# Side-chain chemistry of a nanobody interface with an HxlR-type protein

A surface that mixes charged side chains with proline, leucine and aromatic rings poses a double problem: a binder has to cover the nonpolar groups without leaving buried polar ones unpaired. The HTH hxlR-type domain-containing protein from Actinomycetota presented such a site.

Target sequence: MATIYACSSGAHRFNEFRQSLPGVSPTTLSERLEQLEAAGIVERRLVAGRPPHAEYALTSRGERLALAVAGLLEH

Starting nanobody: QVQLQESGGGLVQAGGSLRLSCKASGIILSRYTTTWYRQAPGKERELVALIEPYGVRATVDSVKGRFTISRDNVQNTVYLEMNNLKPEDTAVYYCNAQNPDTDEEYWGQGTQVTVSS

Predicted starting complex, target first:
């Protein structure tokens, strides 16, 4: 939940997630991102740069789930 | 002196597998983003896969599900496991190590991978 919410709020790189989720260890965060990718909620992309890096984005399924979560939090 | 040494390339039939190694000396790879690139004759060098210091990994879409990158911190070596190889994977594969916090960058000399029909 919190990781999906962070992604919908603009986190795309591993360190951005770490900043949004300060109570989560790097190992736990990595596992959660892998689980979300396996569930088809996020996708991981290789992005060119210096150095190149991984970025995460919500899939269509992930966007729908994020909207559902946001609706629940407002109610 | 910093050195990246690739190995594990060779000739393999389509559908086959190879495991590339990039062994480093003079640096500790777990402090670097280690990237595999490849370059086919007459083409631009292209990104294939990377592993970041915290162990985050990524591959390009064309090899997703077929290639896996990993790191052995004891051996100071990064691997590229290549399965279900296709003729279009034929290229010289290069290892690159780049520090995410500085402009420090190192390249290996490359290893040839040839996939025959």
């Amino acid at each position: 939940m919190a990781t999906i919410y962070a992604c919908s709020s603009g986190a795309h790189r591993f360190n951005e997630f770490r900043q949004s989720l300060p109570g989560v260890s790097p190992t736990t965060l990595s596992e959660r991102l892998e689980q979300l990718e396996a569930a088809g909620i996020v996708e991981r992309r290789l992005v060119a740069g210096r150095p190149p890096h991984a970025e995460y984005a919500l899939t269509s399924r992930g966007e729908r789930l994020a909207l559902a979560v946001a609706g629940l939090l407002e109610h | 002196q910093v050195q990246l040494q690739e190995s594990g390339g060779g000739l393999v039939q389509a559908g086959g597998s190879l495991r590339l190694s990039c062994k480093a000396s003079g640096i500790i790879l777990s402090r670097y983003t280690t990237t595999w690139y490849r370059q086919a004759p007459g083409k631009e060098r292209e990104l294939v896969a990377l592993i970041e210091p915290y162990g985050v990994r990524a591959t390009v879409d064309s090899v997703k599900g077929r290639f896996t990158i990993s790191r052995d911190n004891v051996q100071n070596t990064v691997y590229l496991e290549m399965n279900n190889l296709k003729p279009e994977d034929t290229a010289v594969y290069y290892c690159n190590a780049q520090n995410p916090d500085t402009d420090e960058e190192y390249w290996g000399q490359g290893t040839q991978v040839t996939v025959s029909s």

All structures and effects on binding were computed, so they are plausible estimates and not measurements. Each candidate was made from the template, meaning the best design up to that point. Residues are numbered sequentially along each chain, not by an antibody convention.

## CDR2 and CDR3 across the site

The first candidate carried G55→N/Q98→I. G55 in CDR2 had no steady contact, while Q98 in CDR3 lay against target R50 and P51. The pair was predicted to boost binding and became the template. N55 grazed target S30 and E34, and I98 stayed on target P51. Elsewhere, binder D103 gained a salt bridge with target R50, and the backbone of binder Y54 gained a hydrogen bond to target S30. These indirect gains may explain the result, though neither replacement could be credited alone.

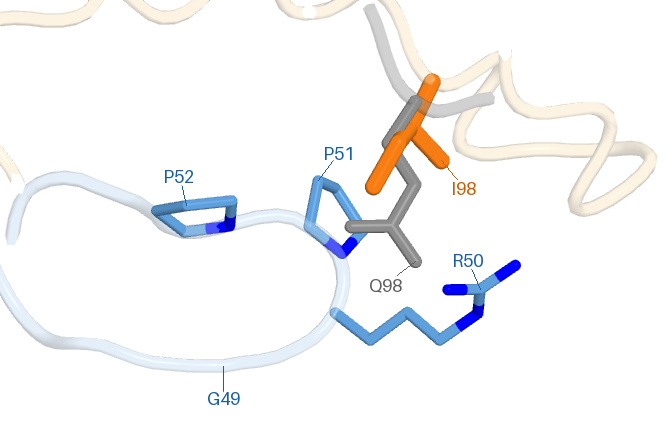
Q98→I beside target R50, P51 and P52, with the old side chain gray, the new one orange and target residues blue. These views use one predicted model apiece and draw its polar contacts as dashes; the text follows the consensus of the predictions, so the two can differ.

T35→R/Y54→K changed a CDR1 threonine resting on target P52 and a CDR2 tyrosine covering target F14, R18 and P26. This candidate was predicted to bind far worse and could not be placed reliably on the target. Two added positive charges plausibly suited the arginine-rich surface poorly.

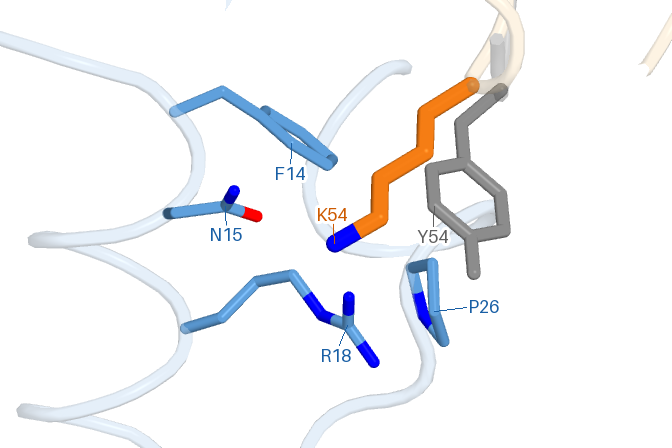
Y54→K, laid onto the template's pose, near target F14, N15, R18 and P26.

In A58→Y/P100→A, the original CDR2 alanine touched target L46, and the CDR3 proline touched target P51. The replacements were predicted to be tolerated, without gain, so the template stayed. Y58 spread over target R44, R45 and L46, and A100 kept the proline's contact. Binder L47 and L50 lost some packing, perhaps offsetting what the ring added.

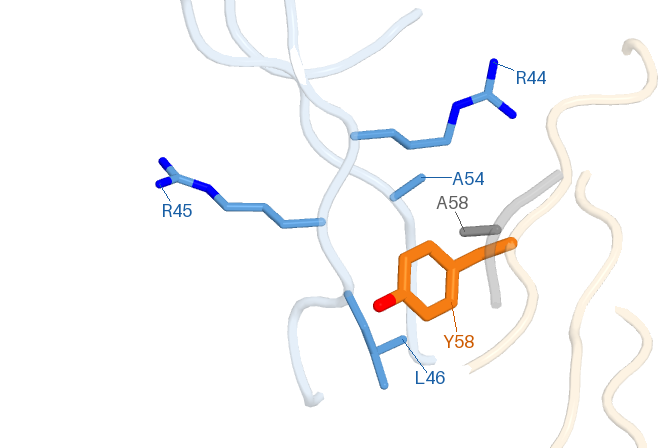
A58→Y beside target R44, R45, L46 and A54.

The same tyrosine appeared in R57→L/A58→Y. Next to A58 and its contact with target L46, R57 had formed a salt bridge with target E34 and a backbone hydrogen bond to target R44. Predicted binding was essentially unchanged, and the candidate was not adopted. L57 gave up the salt bridge but kept the backbone bond, which needs no particular side chain. Y58 packed as before, and a new salt bridge between binder E52 and target R13 may have compensated.

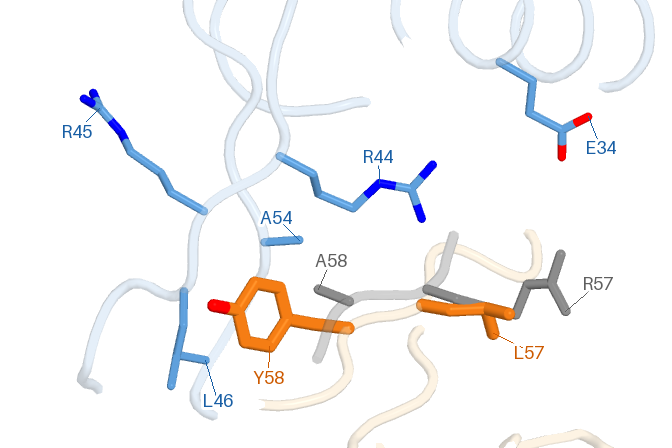
R57→L/A58→Y near target E34, R44, R45 and L46.

P100→K/E105→L altered two CDR3 residues, the proline on target P51 and a glutamate paired with target R50. It was predicted to diminish binding. L105 made no lasting contact, and K100, although still on target P51, sat near the positive charge of target R13. The lost salt bridge, the repulsion or both could account for this.

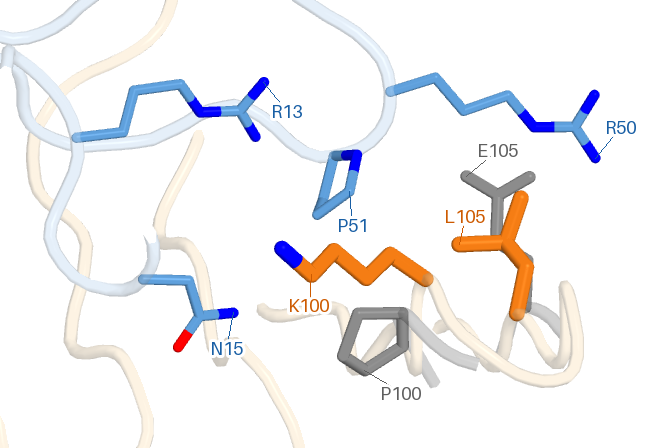
P100→K/E105→L with target R13, N15, R50 and P51.

## The patch around target F14

V56→T put a hydroxyl in place of a methyl on the CDR2 valine that touched target F14. The replacement was predicted to be harmful. The threonine lay against the target's Y56 instead, and binder Y54 lost its backbone bond to target S30. The phenyl ring of target F14 probably favored a nonpolar neighbor.

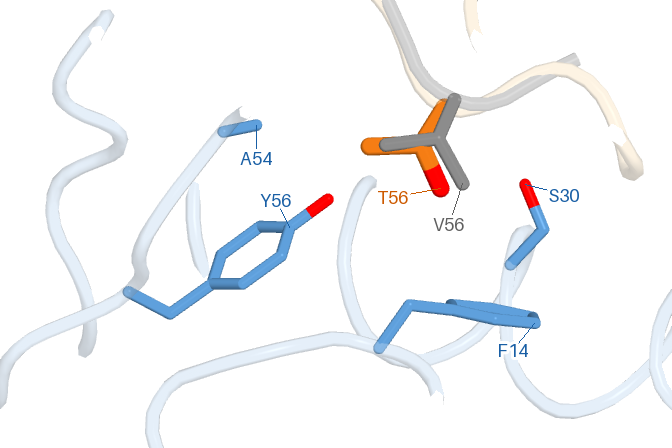
V56→T among target F14, S30, A54 and Y56.

Y54→F removed the hydroxyl from the ring covering target F14, R18 and P26. This was predicted to be harmless but no improvement, and tyrosine was retained. F54 no longer reached target R18, yet it kept the other two contacts and the backbone bond to target S30. The ring therefore seemed to matter more than its hydroxyl.

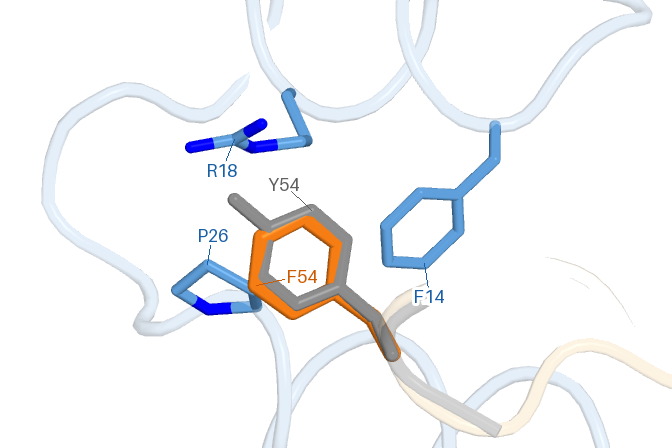
Y54→F against target F14, R18 and P26.

## The target's strands, their connecting loop and neighboring helices

L50→N/T59→L changed two CDR2 residues. L50 had been nestled against target L46, P52 and H53, whereas T59 only brushed target L46. The candidate was predicted to bind better and became the template. N50 remained on target L46 and formed a hydrogen bond to the backbone of target P52, while L59 stayed peripheral. Binder A58 also gained contact with target R44 and A54. Pairing an amide with the loop's backbone was a plausible benefit, although neither replacement was tested alone.

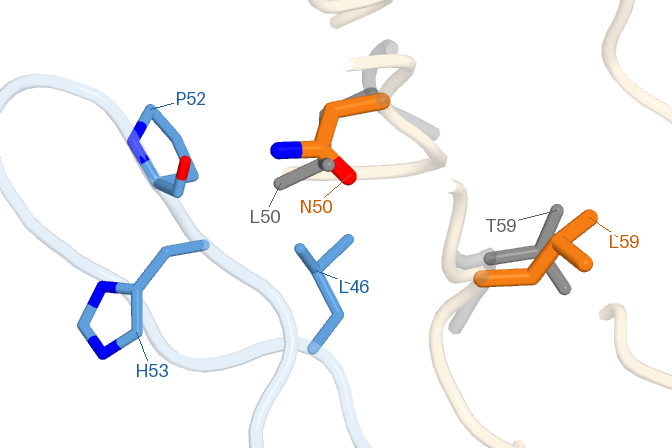
L50→N/T59→L beside target L46, P52 and H53.

Next came E52→K/A58→P. E52 in CDR2 had leaned on target H53 and bonded to the backbone of target A54, and A58 had touched target R44, L46 and A54. The combination was predicted to be severely damaging, and no dependable arrangement of the complex emerged. Charge reversal could have broken the glutamate's hydrogen bond, or proline could have distorted the binder's backbone.

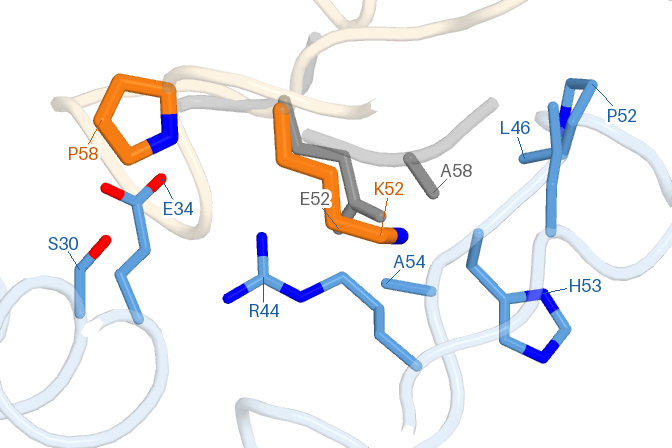
E52→K/A58→P, laid onto the template's pose, near target R44, L46, H53 and A54.

N50→I/D103→E replaced the asparagine bonded to target P52 and a CDR3 aspartate whose backbone bonded to target R50. Binding was predicted to be about the same, leaving the template in place. I50 traded the hydrogen bond for packing across target L46, P52 and H53. E103 kept its backbone bond and added a salt bridge with target R50, so a loss and a gain may have cancelled.

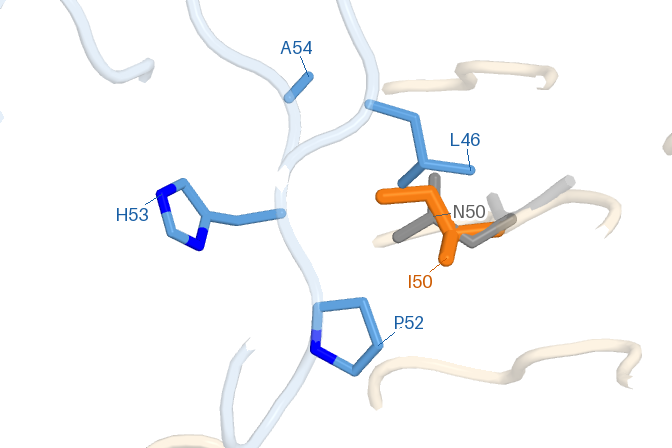
N50→I beside target L46, P52, H53 and A54.

T33→L/V56→Y enlarged a CDR1 residue on target P51 and the valine on target F14. A large drop in binding was predicted, with no trustworthy placement of the nanobody. Crowding at either position was possible, but there were no contacts to confirm it.

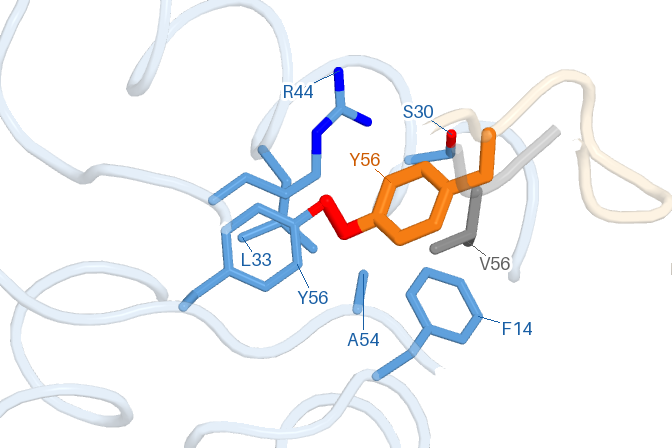
V56→Y among target F14, S30, L33 and Y56.

V56→I added a single carbon to that same valine on target F14. It was predicted to be tolerated and was not carried forward. I56 held that contact and also reached target S30, suggesting room for a slightly larger nonpolar group but little reward for it.

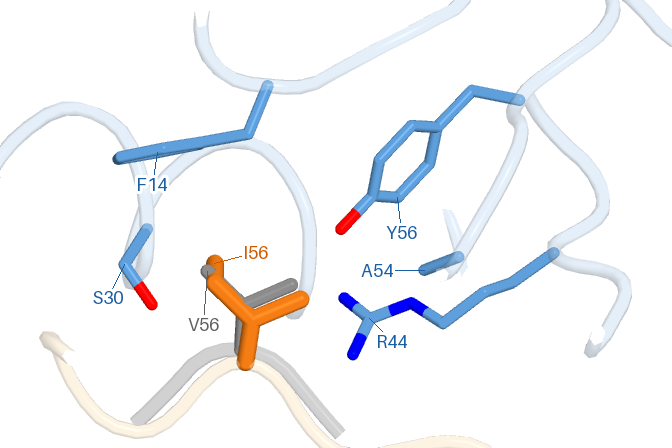
V56→I near target F14, S30, A54 and Y56.

In P100→L/E105→S, the proline had only a glancing contact with target P51, while the glutamate formed a salt bridge with target R50. This candidate was predicted to bind worse. L100 sat more fully on target P51, but S105 scarcely reached target R50, and binder D103 lost its backbone bond to that arginine. Both candidates lacking E105 thus lost ground, which pointed to the salt bridge, although both also altered P100.

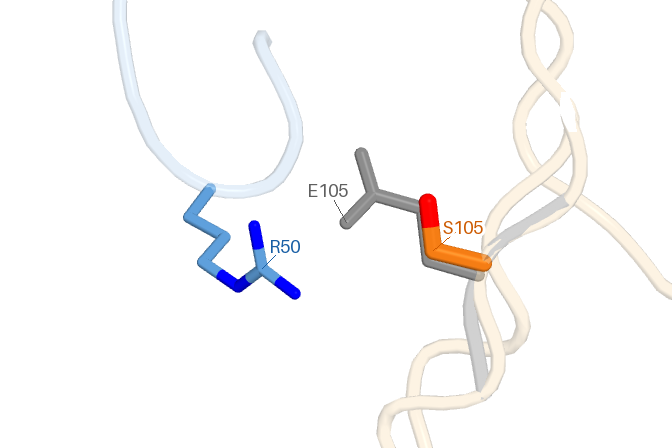
E105→S beside target R50.

A58→S added a hydroxyl to the alanine lying against target R44, L46 and A54. The replacement was predicted to be advantageous and entered the template. S58 touched only target L46 and showed no new hydrogen bond, so the contacts did not explain the gain.

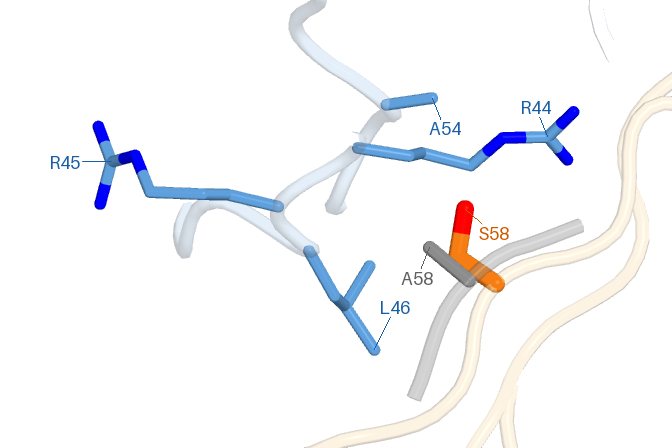
A58→S beside target R44, R45, L46 and A54.

I28→T/V56→I combined a CDR1 position lacking any steady contact with the valine on target F14. The predicted effect was neutral, and the template was kept. T28 likewise found no partner, I56 stayed on target F14, and binder N55 lost a backbone bond to target S30. Isoleucine again appeared to do the same work as valine.

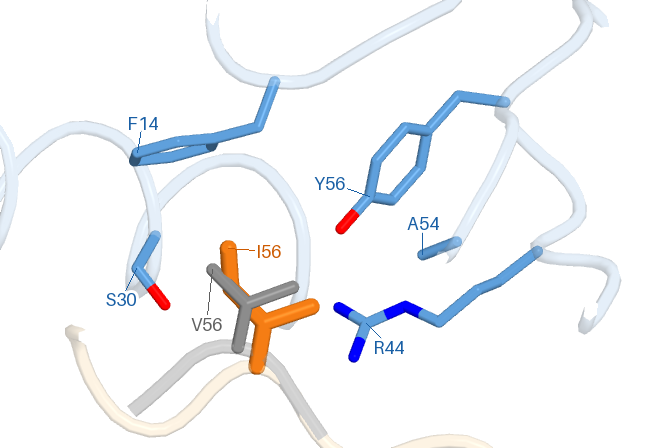
V56→I with target F14, S30, R44 and Y56.

S58→Q/L59→F enlarged adjacent residues that both touched target L46, the leucine only lightly. It was predicted to diminish binding sharply. Q58 contacted target L46, H53 and A54 and bonded to the backbone of the last, while F59 had no steady partner. However, binder R57 lost its salt bridge with target E34, binder N55 its bond to target S30, and framework L47 its contact with target A48. The local gains apparently came at the expense of the wider fit.

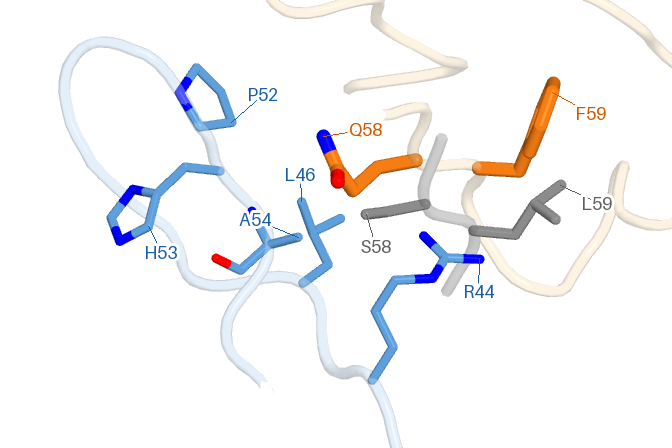
S58→Q/L59→F near target R44, L46, H53 and A54.

S58→R/D103→Q changed the serine on target L46 and the aspartate whose backbone bonded to target R50. The pair was predicted to be very harmful, and the nanobody's position was left uncertain. An arginine close to target R44 might have been repelled, but the loss of negative charge in CDR3 could also have contributed.

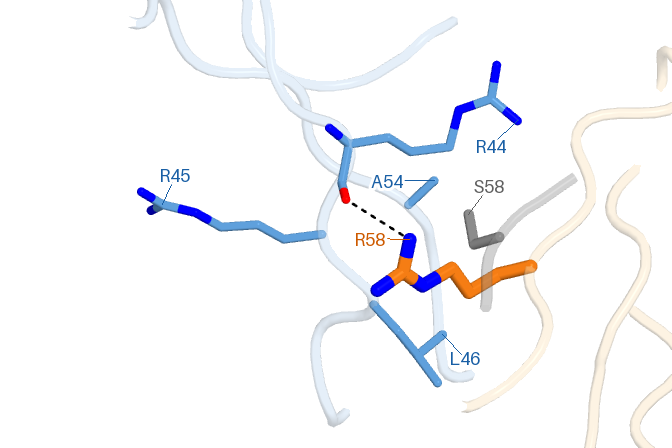
S58→R beside target R44, R45, L46 and A54.

Y54→K, now alone, replaced the ring resting on target F14 and P26. Much weaker binding was predicted. K54 still touched target F14 and formed a hydrogen bond with target N15, but it lost target P26 and brought its charge close to target R18. Lost ring packing and repulsion were the likely causes, and this replacement could have been enough to explain the earlier T35→R/Y54→K result.

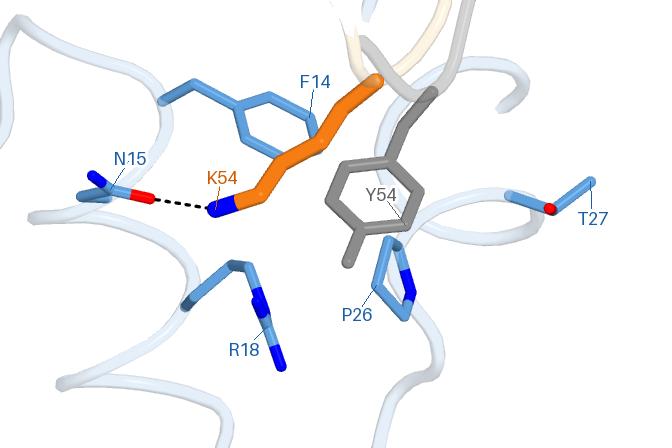
Y54→K among target F14, N15, R18 and P26.

## The interface as a whole

The best design carried L50→N/G55→N/A58→S/T59→L/Q98→I. It was predicted to bind far better than the starting nanobody, with moderate confidence in the modelled interface.

Final sequence: QVQLQESGGGLVQAGGSLRLSCKASGIILSRYTTTWYRQAPGKERELVANIEPYNVRSLVDSVKGRFTISRDNVQNTVYLEMNNLKPEDTAVYYCNAINPDTDEEYWGQGTQVTVSS

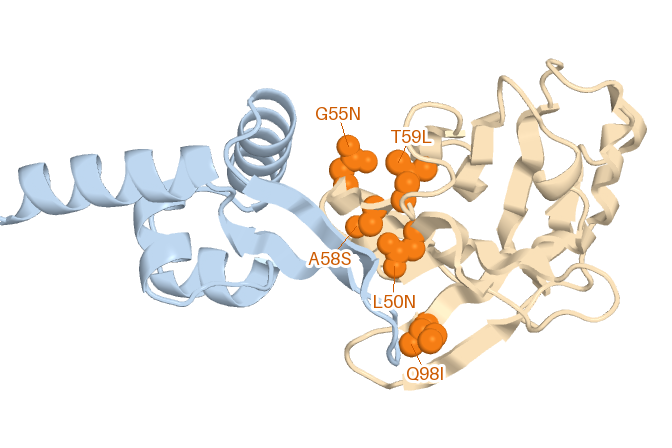
The final complex, with the target pale blue, the binder pale orange and side chains that differ from the start as orange spheres.

The predictions favored an interface carried mainly by CDR2. Against target F14, they favored an aromatic ring at binder position 54, either tyrosine or phenylalanine, and valine or isoleucine at 56. Along the strands and loop, binder N50 and E52 bonded to the target's backbone, with L47 packing alongside. Serine did best at binder position 58, although size alone was no guide, since tyrosine was tolerated in paired replacements. Around target R50 and P51, the favored arrangement combined packing from binder T33, I98 and P100 with acidic residues at 103 and 105.

The predictions argued most directly against lysine at binder position 54 and threonine at 56. With less certainty, because the replacements came in pairs, they also disfavored removing E105, reversing the charge of E52, placing tyrosine at 56, and placing proline, glutamine or arginine at 58. Every candidate that introduced lysine or arginine against this arginine-rich site was predicted to bind worse.